Q: What surface does this minibinder cover on its target, an ArsR family transcriptional regulator from Desulfurococcaceae?

The target sequence: MKYNPGYWRLTPLYRLILEIVIDHPEGVSESDLIDILKKEHEVDVGKAELYKALMKLELSGYIQVEPVGKEFVIRLSPSFPELFK

The 94-residue starting binder: SGKTLEEKKEEVIEDAIELIREAAEEGVKAKREAREKNGIELSLKSQESAGQIAVRYVREEVKDEIKEAGMSDEEIEELLNLLYRIFMVVFLAN

Predicted complex (target, then binder):
């Protein structure tokens, strides 16, 4: 993970979610995100906590969340490069 | 204490409305912060998505209460539609 002062200020959960989304430019479903958090990072997040984090990240301009069928699909926001700087 | 199922349903609705109002207030603060600090104006699609996320958040918070109250699928759908309208009224007004 690259160190960046602005990125460093995110909470651990928000940083993990953002790192995962960065690594999946095609988008990541909420089911896959939960699985990755659990299997690769040993973080067992509840759906309520996940949705609260997703809302915060989207409203802050980091990600875009799209409902696709019964799930959300998460992608980086087009605004992300400007916020990262 | 033996609350009836109808009394439990009323409590679920009251709890869910309180939660969605709190989520809407948090969303307004986040929207304002994004605008003021980062110059971000959220698209209507992003604001609608936030409402959908907030409703799912509240649904998860009250899921056990919904089950205990024995709410039908139709009652749950009606509640979720109400929550979305409440969120959007508050969120879009700000």
């Amino acid at each position: 993970m690259k160190y960046n002062p602005g990125y460093w200020r995110l909470t651990p959960l928000y940083r993990l979610i953002l790192e995962i989304v960065i690594d999946h430019p095609e988008g990541v479903s909420e089911s896959d995100l939960i699985d990755i958090l659990k299997k690769e990072h040993e973080v067992d997040v509840g759906k309520a906590e996940l949705y609260k984090a997703l809302m915060k990240l989207e409203l802050s301009g980091y990600i875009q969340v799209e409902p696709v069928g019964k799930e959300f699909v998460i992608r980086l926001s087009p605004s992300f490069p400007e916020l990262f700087k | 204490s033996g609350k009836t199922l109808e009394e439990k349903k009323e409590e679920v609705i009251e709890d869910a409305i309180e939660l969605i109002r709190e989520a809407a207030e948090e969303g307004v603060k986040a929207k304002r912060e994004a605008r003021e600090k980062n110059g971000i104006e959220l698209s209507l699609k992003s604001q609608e998505s936030a409402g959908q996320i907030a409703v799912r958040y509240v649904r998860e918070e009250v899921k056990d209460e919904i089950k205990e109250a024995g709410m039908s699928d139709e009652e749950i759908e009606e509640l979720l539609n109400l929550l979305y309208r409440i969120f959007m009224v508050v969120f879009l007004a700000n």

A: It covers a helical face running from target K47 to S60, along with strand residues V65 and F72. The binder's second helix makes most of the contacts. All structures and effects described here come from computation, not from experiment.

Q: Each step is compared with the baseline, the best design so far. What does G27→I do in the binder's first helix?

A: Predicted affinity decreases. The glycine only grazes target L59, and isoleucine leaves the complex without a reliable model, perhaps for lack of room.

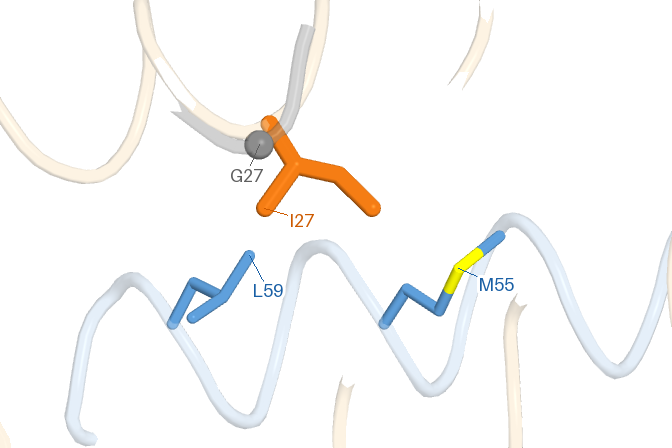
G27→I near target M55 and L59, with the old side chain gray, the new one orange and target residues blue. Throughout, dashed lines are the polar contacts of just the one model drawn; some don't hold up in repeat predictions, and the text doesn't count them.

Q: And N38→H, further along that helix?

A: Predicted affinity is about the same. Either residue rests against target L83. Binder I40 and Q52 gain contacts with target S79 and P67, respectively, without evident benefit, so asparagine stays.

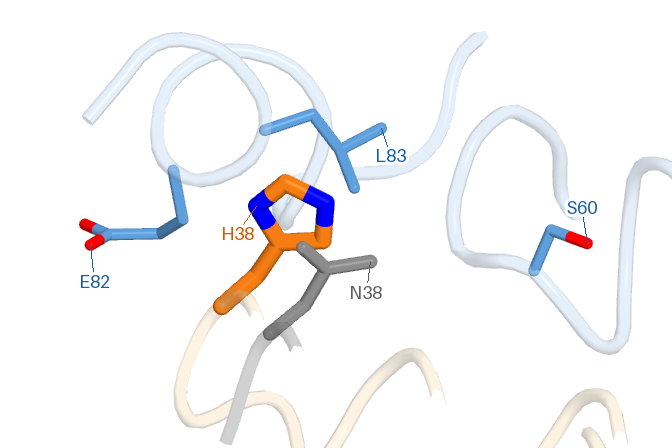
N38→H beside target S60, E82 and L83.

Q: How does S49→Y fare in the second helix?

A: It underperforms in silico. Serine hydrogen-bonds to target E58 and the backbone of V65. With tyrosine the binder's placement is uncertain, possibly because the ring is too large.

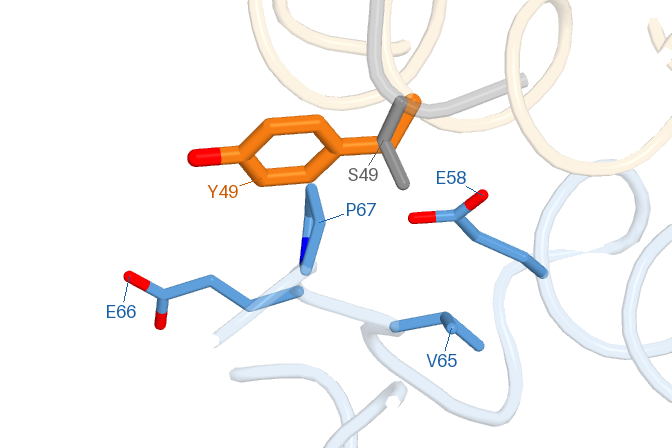
S49→Y with target E58, V65, E66 and P67.

Q: What about Y57→W in the same helix?

A: Predicted affinity holds steady, and the baseline stands. Both aromatic rings lie against target A48 and K52, apparently doing the same job.

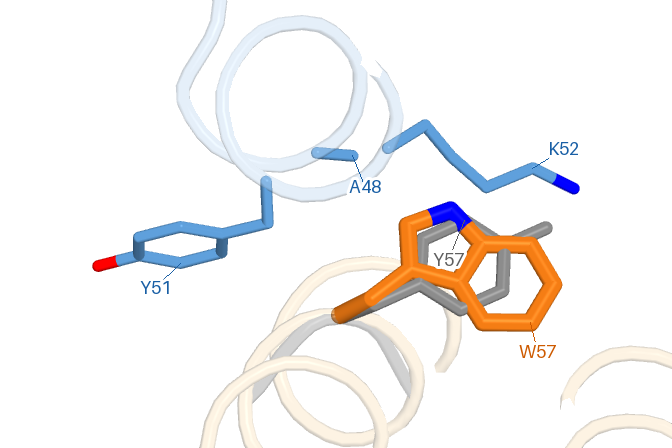
Y57→W near target A48, Y51 and K52.

Q: Does K45→M, early in that helix, matter?

A: Predicted affinity hardly moves, so lysine remains. It only brushes target E66, and methionine finds no lasting partner, although binder I40 picks up target S79.

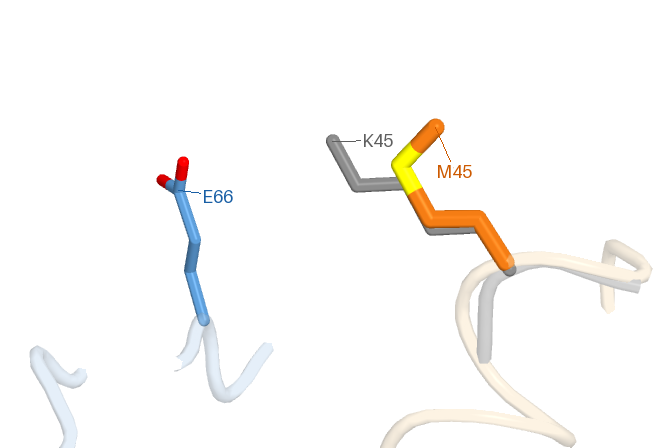
K45→M and target E66.

Q: Back at binder position 57, what does Y57→K do?

A: Predicted affinity is lower, and no dependable arrangement emerges. Since tryptophan is tolerated, target A48 and K52 may prefer a broad ring. Lysine could also be repelled by target K52.

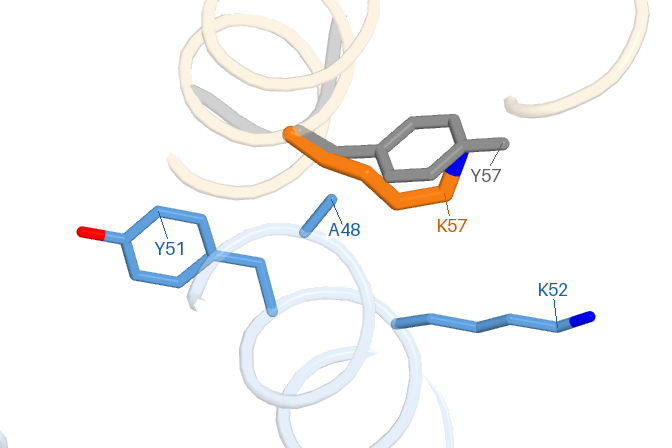
Y57→K near target A48, Y51 and K52.

Q: And E61→Q, a turn further on?

A: It matches the baseline in silico and is not kept. Both side chains touch target A48, suggesting that the charge matters little.

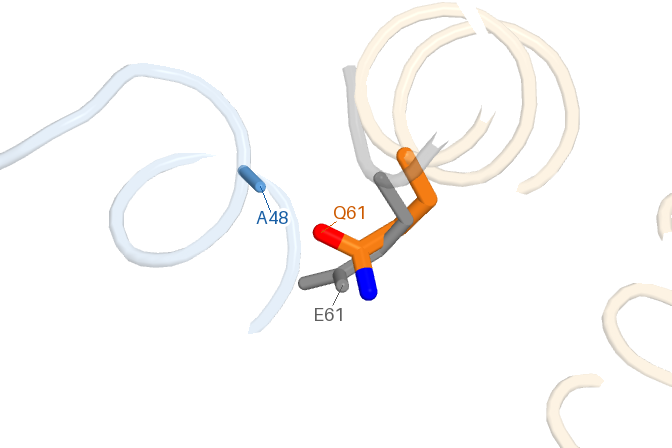
E61→Q beside target A48.

Q: What happens with R56→I in the second helix?

A: Predicted affinity decreases. Arginine forms a salt bridge with target E30, lies against Y51 and F72, and hydrogen-bonds to the K70 backbone. Isoleucine lacks both the reach and the polar tip, which may explain why its complex cannot be modelled reliably.

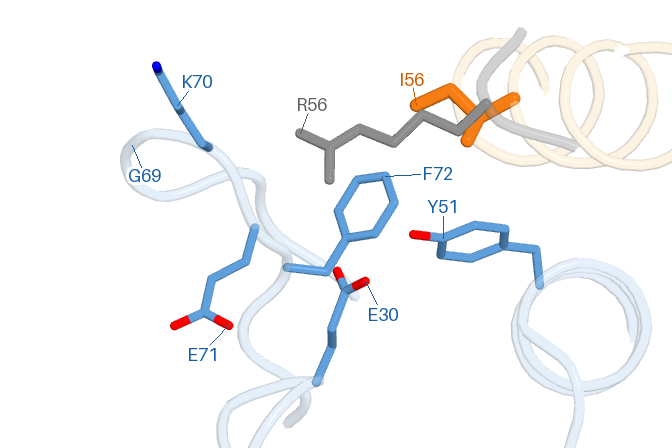
R56→I among target E30, Y51, K70 and F72.

Q: What about L42→E, in the loop between the first two helices?

A: The variant underperforms in silico. Leucine makes a hydrophobic contact with target L59, while glutamate leaves the docking unresolved. Burying a charge there is probably costly.

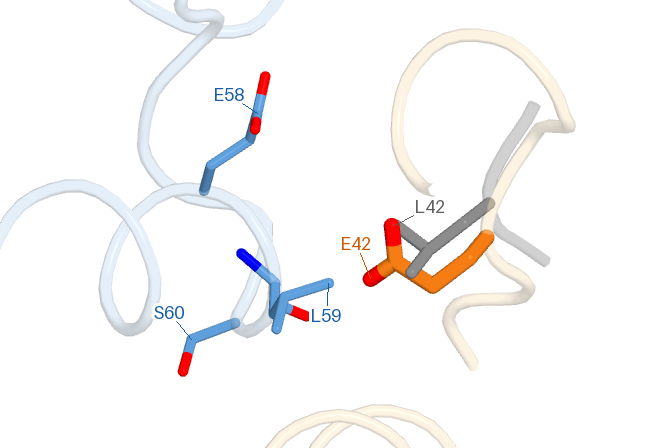
L42→E near target E58, L59 and S60.

Q: How does I53→Y do, midway along the second helix?

A: Predicted affinity is lower. Isoleucine nestles among target Y51, M55, V65 and F72. Tyrosine gives no trustworthy complex, and its long, polar-tipped ring may not fit this hydrophobic pocket.

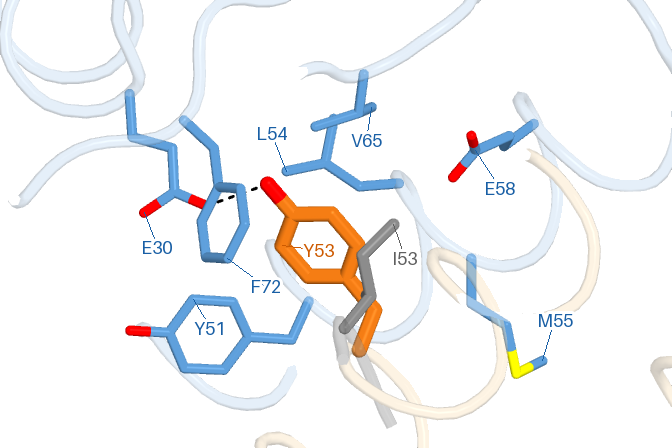
I53→Y among target Y51, L54, M55, V65 and F72.

Q: And next door, A54→I?

A: Predicted affinity decreases. Alanine just reaches target M55, and with isoleucine the binder has no clear placement. A light contact need not mean spare room.

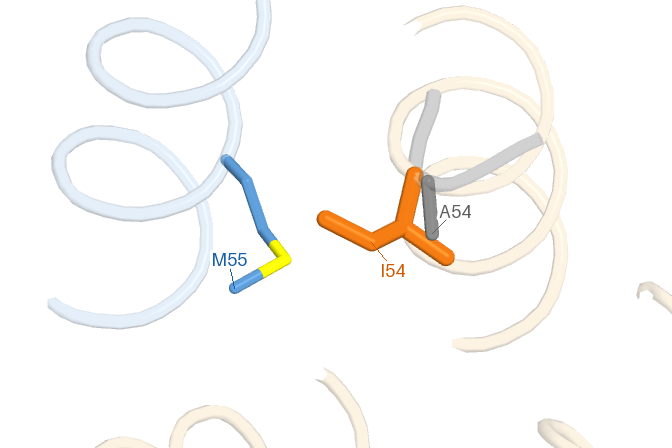
A54→I beside target M55.

Q: Returning to binder position 49, what does S49→I do?

A: Predicted affinity increases, making this the new baseline. Serine's hydrogen bonds give way to packing against target E58 and V65. Binder S46 now hydrogen-bonds to target E58, and binder I53 reaches target L54. A branched hydrophobic group seems to fit where tyrosine does not, while a neighbor takes over the polar role.

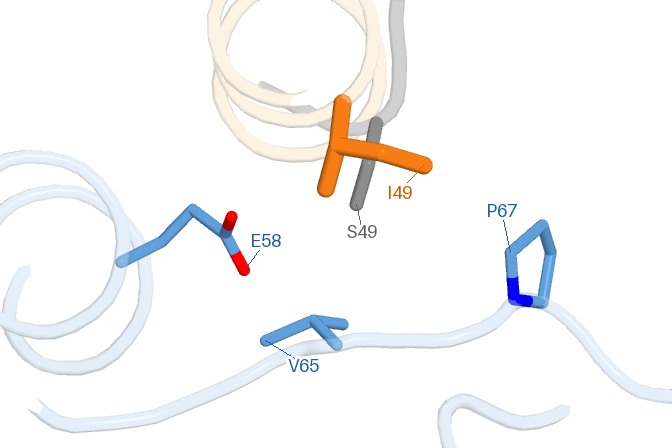
S49→I with target E58, V65 and P67.

Q: How does N38→H fare on this baseline?

A: Predicted affinity is again essentially unchanged. Histidine keeps the contact with target L83, while binder A30 loses its contact with target L59. The substitution is left out.

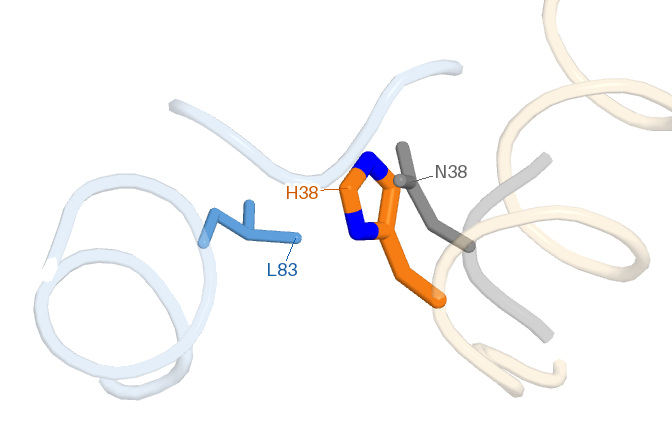
N38→H beside target L83.

Q: What about A54→F in the second helix?

A: Predicted affinity is far lower. In place of alanine's slight contact with target M55, there is no credible model of the complex. Together with the isoleucine result, this suggests that the position needs to stay small.

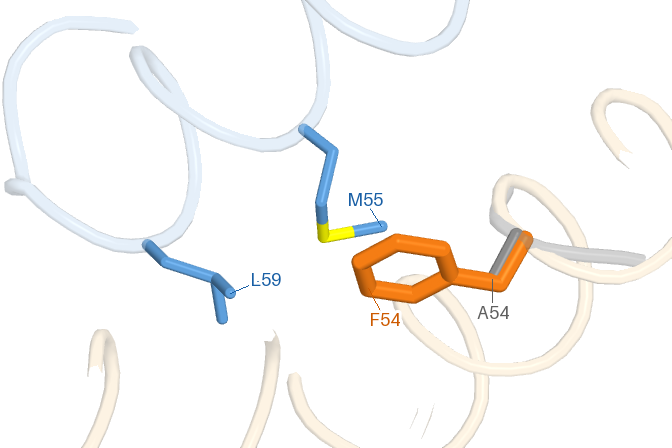
A54→F near target M55 and L59.

Q: And F91→I, in the third helix?

A: It outperforms the baseline in silico by a wide margin and is carried forward. Phenylalanine presses against target L59, whereas isoleucine only skims it in this model, so the contacts do not explain the gain. A smaller side chain might let the surrounding helices settle better.

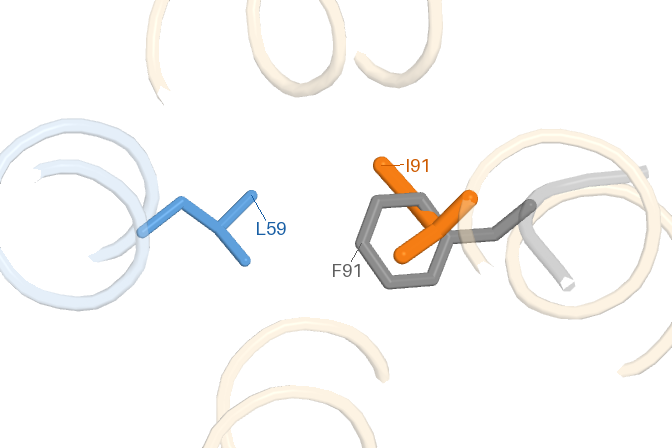
F91→I beside target L59.

Q: What does E26→D do in the first helix?

A: Predicted affinity stays level, so glutamate remains. It forms salt bridges with target K52 and K56, while the shorter aspartate keeps only the bridge to K52. Binder K37 also comes near the like-charged target R9.

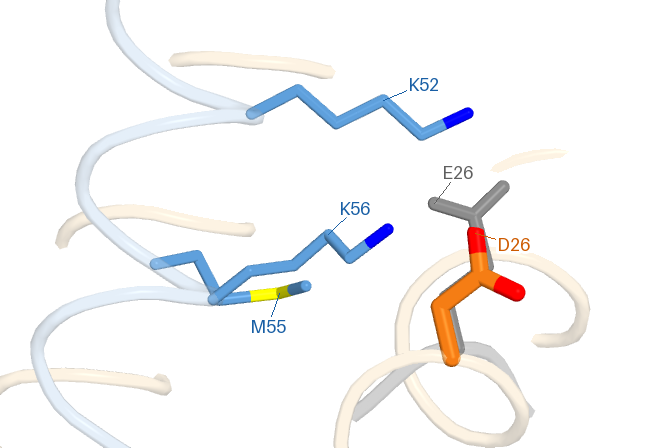
E26→D near target K52, M55 and K56.

Q: How about V89→T in the third helix?

A: Predicted affinity is higher, and threonine joins the baseline. Neither residue has a persistent contact with the target, so the interface offers no direct explanation.

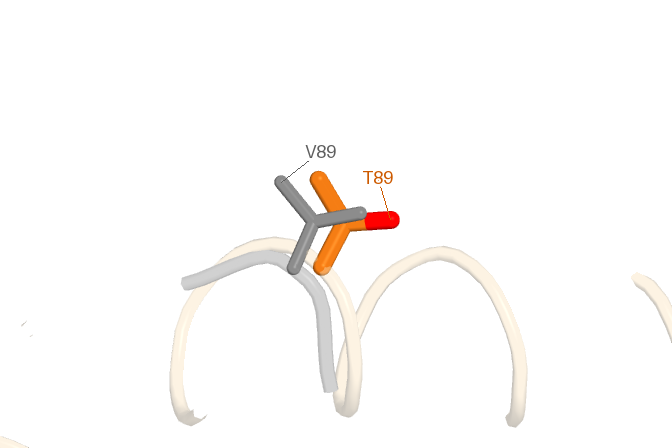
V89→T, with no target residue close enough to be drawn.

Q: What follows from E26→A in the first helix?

A: Predicted affinity decreases. Glutamate lies along target K52 and K56 and pairs with both charges, while alanine merely grazes target M55 and K56. Given that aspartate is tolerated, keeping some charge pairing appears to matter.

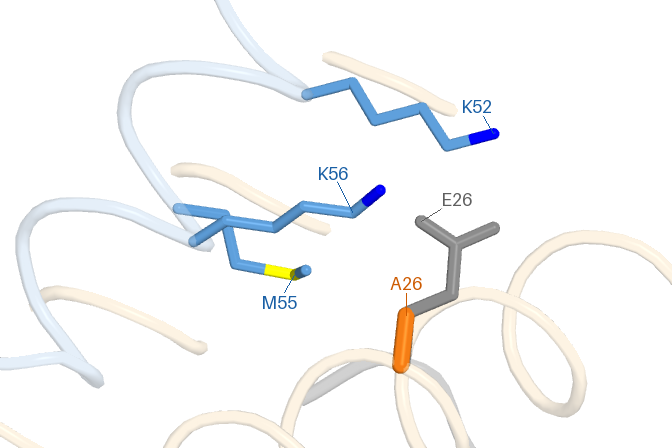
E26→A near target K52, M55 and K56.

Q: And A34→S in that helix?

A: This step leaves predicted affinity about the same. Serine keeps alanine's contact with target S60 and adds a hydrogen bond to its backbone, which may only repay the cost of shedding water. Alanine stays.

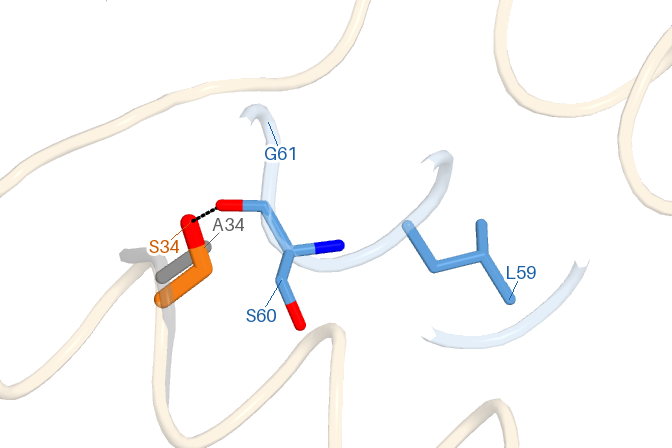
A34→S with target L59, S60 and G61.

Q: Which design ranks highest overall?

A: The one carrying S49→I, F91→I and V89→T, whose predicted affinity is far higher than the starting binder's and whose interface is modelled with confidence.

Its sequence: SGKTLEEKKEEVIEDAIELIREAAEEGVKAKREAREKNGIELSLKSQEIAGQIAVRYVREEVKDEIKEAGMSDEEIEELLNLLYRIFMTVILAN

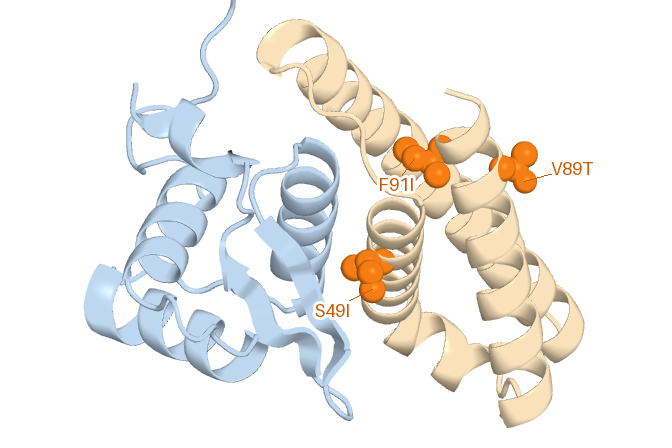
The final complex, with the target pale blue, the binder pale orange and the side chains that differ from the start as orange spheres.

Q: So what does this target want from a binder?

A: The predictions favor a hydrophobic center of moderately sized side chains. Binder I53 fills the pocket of target Y51, L54, M55, V65 and F72, and binder I49 covers target E58, V65 and P67. Binder A30, L42, A50 and I91 gather around target L59, with isoleucine much preferred to phenylalanine at 91.

Around that center, they favor arginine at binder position 56 for target E30, an acidic residue at 26 for target K52 and K56, and an aromatic ring at 57 for target A48 and K52. Threonine is preferred to valine at 89, for unclear reasons.

In the binder, they disfavor bulk at 27 and 54, tyrosine at 49 or 53, glutamate at 42, lysine at 57, and removing the charge at 26 or 56.